The target was a bacterial tunicamycin resistance protein. The site was a largely helical surface with adjoining loops and strands, where charged and nonpolar side chains lay close together. The binder was a 126-residue nanobody, numbered sequentially along its chain rather than by an antibody convention. No affinities or structures were measured, so every contact and outcome below is a prediction.

Target sequence: MIVMINGSFGVGKTTVAKLLRDALTGSAIYDPEWAGMVMMRLPQWVNLKGSGTGDFQDIDLWRKSAVAGVRLFRLFASGPVIVPMTFSRRAYFDEIVIGLRCLDPELRVFCLKASLPTVKKRLVARGTRSEGPGAEWIARRIVECAEAHRDTHFGEPVETEDRTAREVAQDITTRLQRD

Starting nanobody sequence: QVQLVESGGGLVQAGGSLRLSCAVSGRTINDLVVGWFRQAPGKEREFVAGIASRFGVTYVADSAKGRFTISRDNAKNSVYLQMDSLKPEDTALYYCAADEPISIMEKFFGLGYDYWGQGTQVTVSS

The starting design engaged the target mainly through CDR3, with some help from CDR2. Its acidic residues formed salt bridges with target K13, K18 and R21, while its nonpolar residues met I29, W34, M37, W137 and their neighbours. Each variant carried one binder mutation, made in the best design so far and compared with it.

The M105F variant, altered in CDR3, was predicted to bind about as well as the starting design. The methionine had lain against target E33, D55, F56 and W137. The phenylalanine kept the backbone hydrogen bond to E33 and traded packing against that residue for F9, M37 and M40. This largely nonpolar patch apparently accommodated either side chain, and M105 was retained.

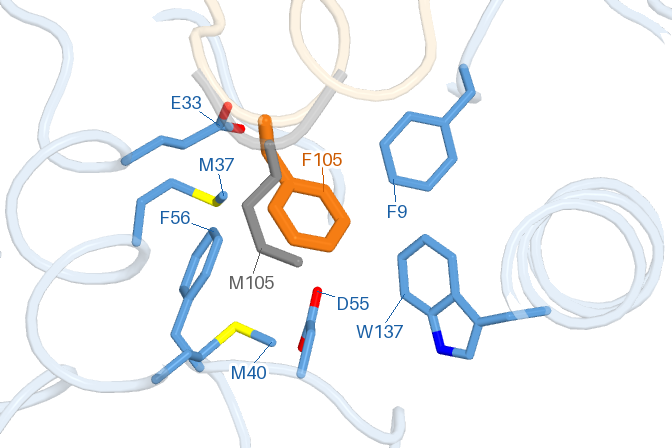
M105F near target M37, F56 and W137, with the old side chain in gray, the new one in orange and target residues in blue. In every panel, a dashed line is a polar contact in that particular model; only those that persist from model to model count as bonds in the text.

Relative to the best design so far, D99E in CDR3 was expected to bind far worse. The aspartate had formed a salt bridge with target K18, whereas the variant could not be placed reliably on the target. Glutamate has the same charge but is one methylene longer, suggesting that the position of the carboxylate mattered.

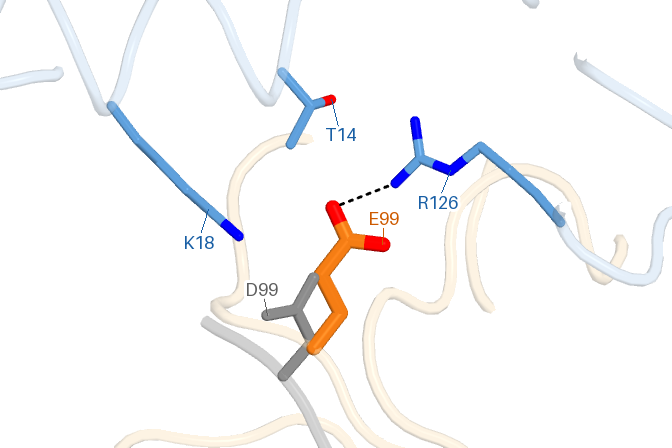
D99E with target T14, K18 and R126.

With L111Y in CDR3, predicted binding improved. The leucine had contacted target T128 and I138, and the larger tyrosine also reached L123. The nanobody framework joined in as well: F37 met target G127 and T128, and R45 hydrogen-bonded to the G127 backbone. The ring may have filled the space between these helices and the loop more fully, helping to seat the framework. L111Y was carried forward.

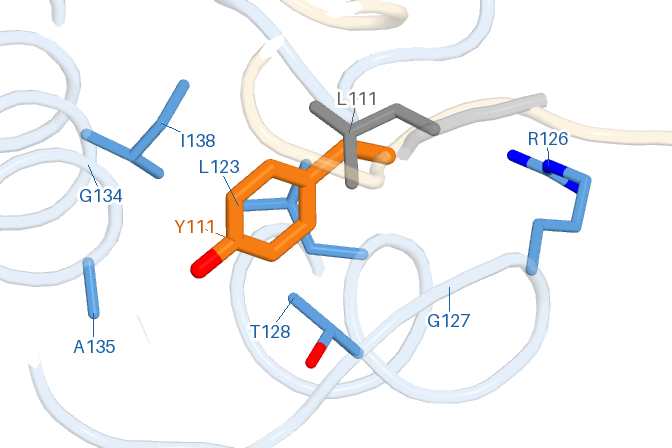
L111Y among target L123, G127, T128 and I138.

The CDR3 mutation F109K strengthened the modelled interaction with the target. The phenylalanine had rested against target G134 and W137; the lysine kept both and added I138. It formed no salt bridge, so its long aliphatic stem may have supplied the packing while the amine stayed solvated. Elsewhere, binder P101 gained a backbone hydrogen bond to target W34, binder M105 exchanged W137 for M37, and binder I104 lost packing against E33. The cause of the gain was therefore hard to localize. F109K was kept alongside L111Y.

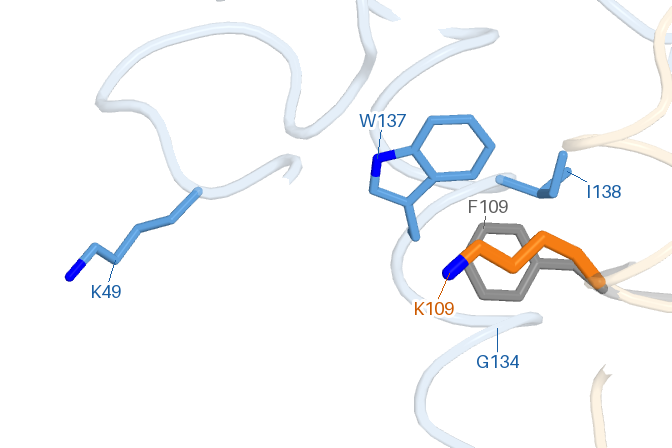
F109K beside target G134, W137 and I138.

For predicted binding, G112E in CDR3 was strongly detrimental. The glycine had hydrogen-bonded to target R126 through its main chain. The glutamate kept the backbone-to-backbone bond and added a salt bridge with R126 and a hydrogen bond to target T14. These favorable-looking contacts did not explain the loss; the loop may have needed a conformation that glycine adopts more easily.

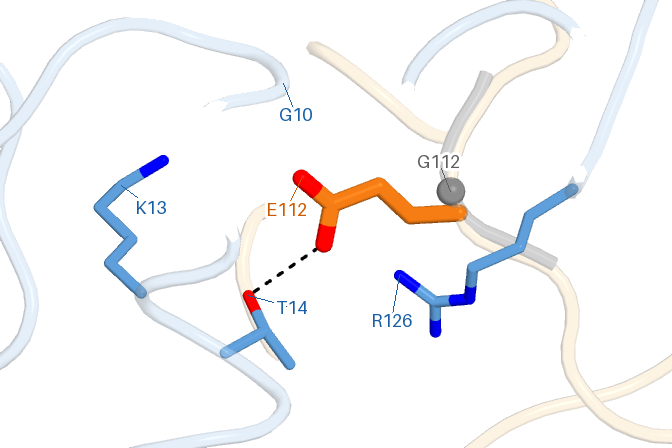
G112E near target K13, T14 and R126.

The D114N variant, also altered in CDR3, was a far weaker binder in the model than the best design so far. The aspartate had formed salt bridges with target K18 and R126, but the asparagine only grazed them and T15. Binder D99 also lost its salt bridge with R126, and binder G112 lost a hydrogen bond to that arginine. Because asparagine is similar in size to aspartate, the missing negative charge was the likely cause.

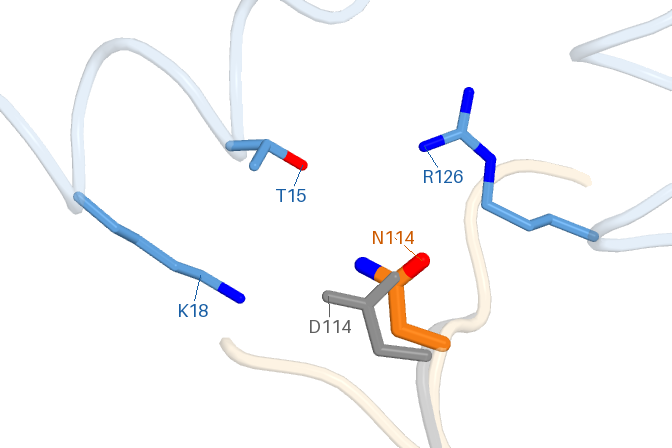
D114N with target T15, K18 and R126.

Compared with the best design so far, S103H in CDR3 was predicted to bind worse. The serine had hydrogen-bonded to target K13 and, through its backbone, to D31. The histidine kept the backbone bond but merely lay against K13 and P84, and binder I102 and F37 lost contact with target K18 and G127, respectively. A small hydroxyl group probably fitted beside the lysine better than a ring did.

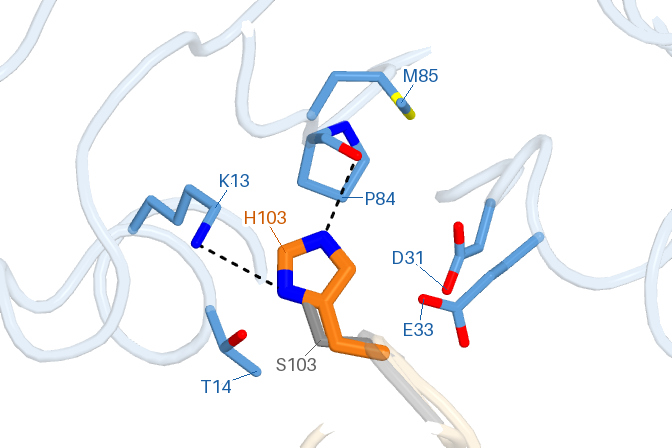
S103H among target K13, D31 and P84.

Computed binding worsened sharply with G110Y in CDR3. The glycine had made a main-chain hydrogen bond with the backbone of target T128, and the variant yielded no dependable binding mode. Such a close approach of the two chains may have left no room for an aromatic side chain.

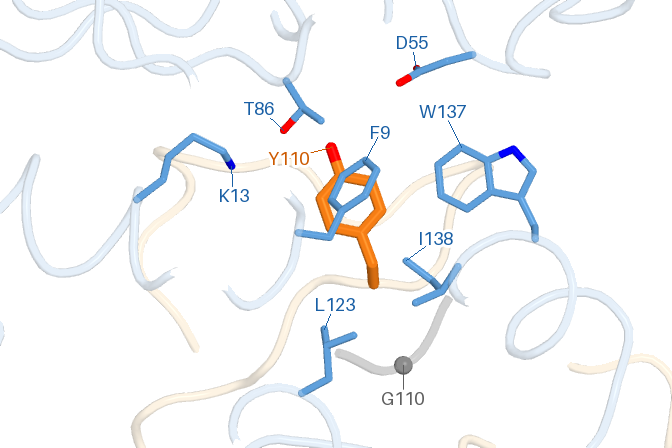
G110Y laid onto the earlier design's pose, near target F9, L123, W137 and I138.

The CDR3 reversion Y111L greatly weakened the predicted interaction. The leucine still touched target L123, T128 and I138, as the tyrosine had, and added F9. However, the contacts of framework F37 and R45 with target G127 and T128 that had arrived with the tyrosine disappeared. A new salt bridge between binder E46 and target R129 evidently did not compensate. This supported the inference that the tyrosine helped seat the framework, and Y111 stayed.

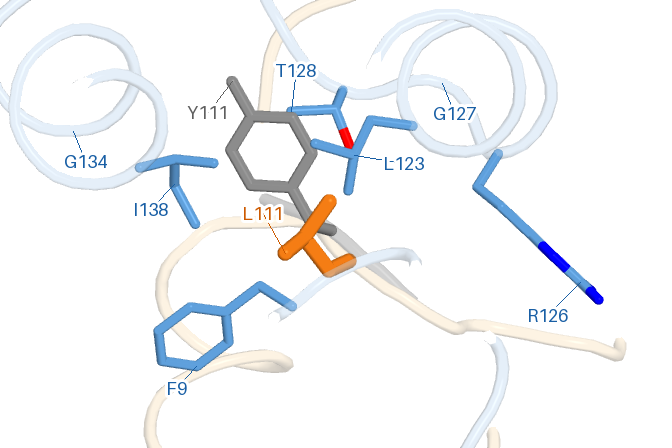
Y111L among target F9, L123, T128 and I138.

In the model, D99L in CDR3 was highly unfavorable for binding. In the best design so far, the aspartate paired with both target K18 and R126; with leucine, no reliable complex emerged. A nonpolar side chain would have left these positive charges without one of their partners.

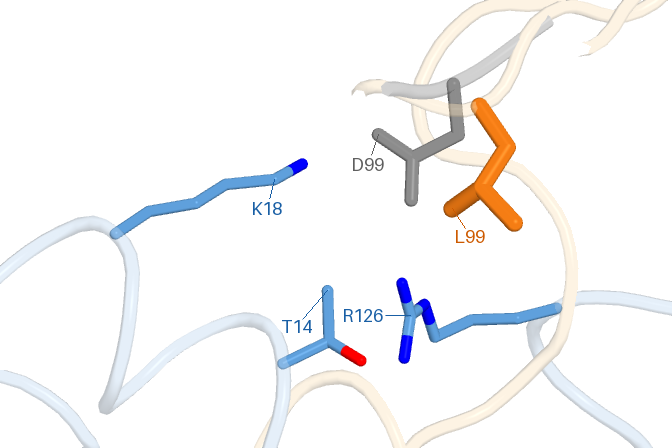
D99L laid onto the earlier design's pose, with target T14, K18 and R126.

Set against the best design so far, the CDR3 variant Y113D was a much weaker predicted binder. The tyrosine had engaged the target only through a main-chain hydrogen bond with the backbone of R126, and the variant's placement was uncertain. Since aspartate could in principle make the same bond, the ring may have served to support the nanobody's own loop.

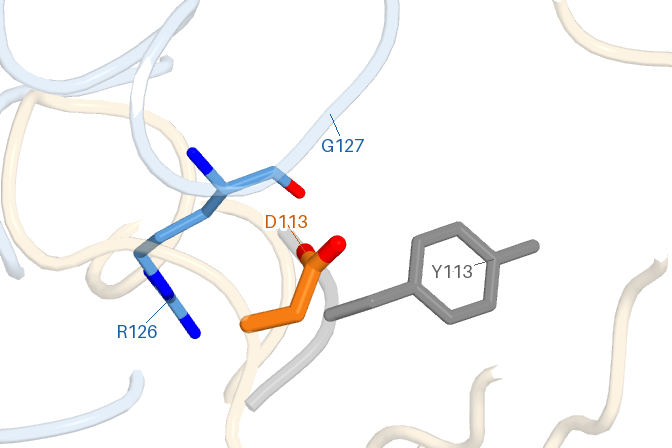
Y113D laid onto the earlier design's pose, beside target R126 and G127.

Relative to the same design, I104H in CDR3 was expected to bind far worse. The isoleucine had rested against target M37 while its backbone hydrogen-bonded to E33. No trustworthy arrangement was found for the histidine variant. A rigid, polar imidazole was plausibly a poor partner for the nonpolar methionine.

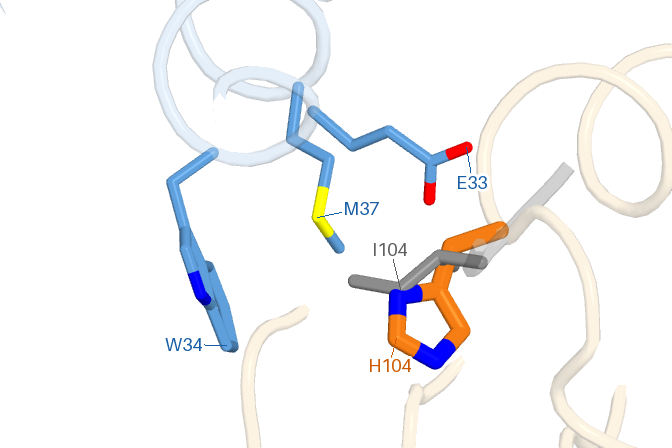
I104H near target E33, W34 and M37.

With Y113S in CDR3, predicted binding fell steeply. The tyrosine's backbone bond to target R126 could not be assessed in the variant, which had no well-defined position on the target. Serine is uncharged, so the earlier result with aspartate was unlikely to reflect charge alone. Loss of the large aromatic side chain was common to both.

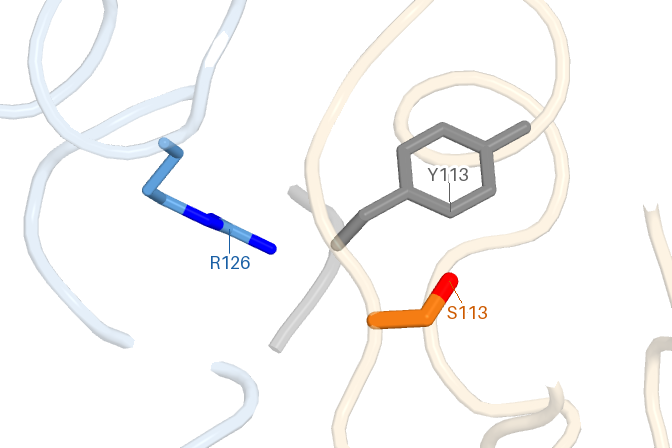
Y113S beside target R126.

The CDR3 mutation I102M substantially weakened the computed interaction. The isoleucine had nestled among target T14, K18, I29 and P84, whereas the methionine retained only T14 and I29. The salt bridge from binder E100 to target R21 and the contact of binder M105 with target M37 were also lost. The compact, branched side chain appeared to fit this hollow better than a flexible, linear one.

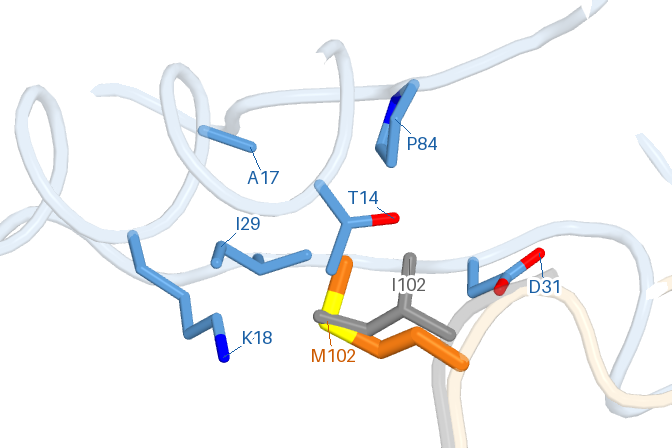
I102M among target T14, K18, I29 and P84.

For binding to the target, D99H in CDR3 was predicted to be severely detrimental. The aspartate's salt bridges with target K18 and R126 gave way to a variant with no credible docked structure. Histidine is bulkier and cannot supply a negative charge. Together with glutamate and leucine, it suggested that this position required both the charge and the short reach of aspartate.

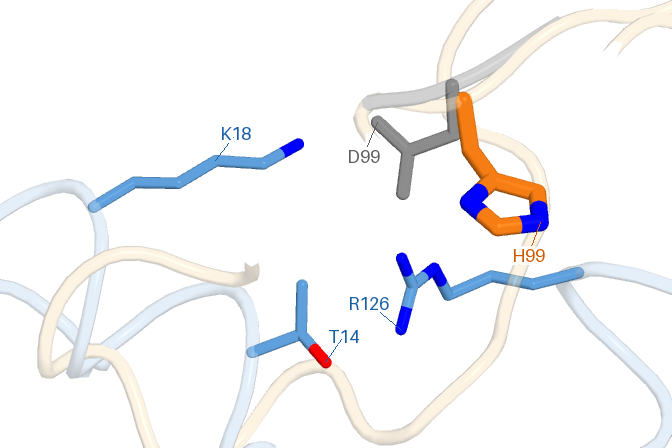
D99H laid onto the earlier design's pose, with target T14, K18 and R126.

The I104M variant, altered in CDR3, was predicted to be a stronger binder than the best design so far. Like the isoleucine, the methionine lay against target M37 and kept the backbone bond to E33. The differences arose elsewhere: binder M105 gained contact with target D55 and W137, and framework R45 bonded to the V124 backbone while losing main-chain bonds to R129 and S130. Binder F37 also left target T128. Unlike histidine, methionine is nonpolar and flexible, which may have let the loop settle more favorably. I104M was carried forward.

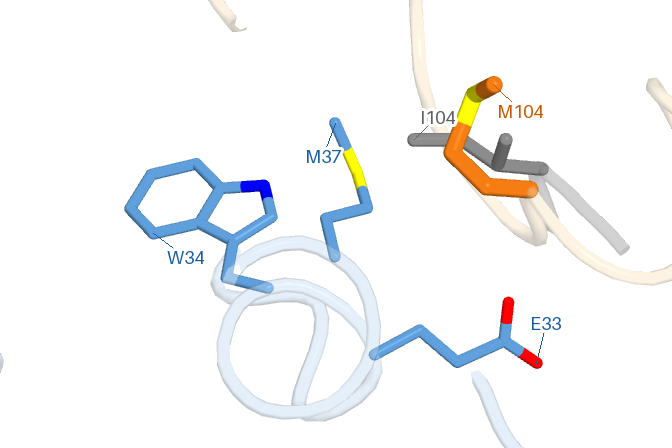
I104M near target E33, W34 and M37.

Relative to this updated design, L32Y in CDR1 was expected to bind about the same. Neither leucine nor tyrosine made a persistent contact with the target, consistent with a position outside the interface. L32 was retained.

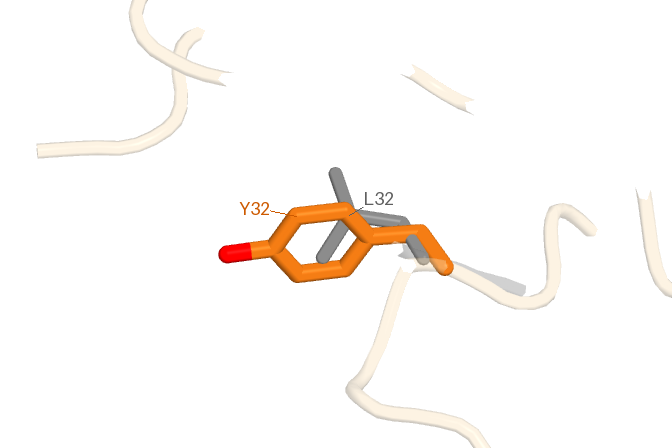
L32Y, with no target residue close enough to be drawn.

The best design overall combined L111Y, F109K and I104M. It was predicted to bind far better than the starting design, with a confidently modelled interface.

Final nanobody sequence: QVQLVESGGGLVQAGGSLRLSCAVSGRTINDLVVGWFRQAPGKEREFVAGIASRFGVTYVADSAKGRFTISRDNAKNSVYLQMDSLKPEDTALYYCAADEPISMMEKFKGYGYDYWGQGTQVTVSS

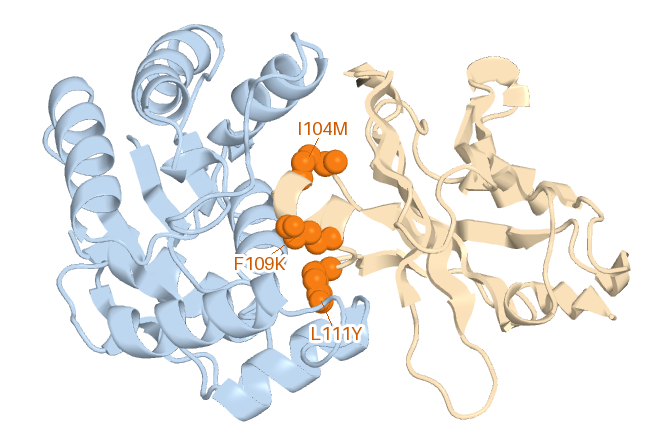
The final complex, with the target in pale blue, the binder in pale orange and the side chains that differ from the start as orange spheres.

Taken together, the predictions favored an interface carried by CDR3, with framework support along target V124 to R129. Near the basic target residues K18 and R126, they favored aspartates at binder positions 99 and 114; E100 and E106, which paired with target R21 and K13, were not varied. Nonpolar positions called for particular shapes: branched isoleucine at 102 against target T14 and I29, flexible methionine at 104 against M37, methionine or phenylalanine at 105 against F56 and W137, and tyrosine at 111 against L123, T128 and I138. Lysine was preferred to phenylalanine at 109, beside target W137, and serine to histidine at 103. Binder G110, G112 and Y113 paired with the target backbone at T128 and R126 and were best left unchanged. The changes to avoid were removing or lengthening the tested carboxylates, adding side chains to those glycines, shrinking the tyrosines at 111 and 113, and placing histidine at 103 or 104. Additional contacts alone were not a dependable sign of better predicted binding.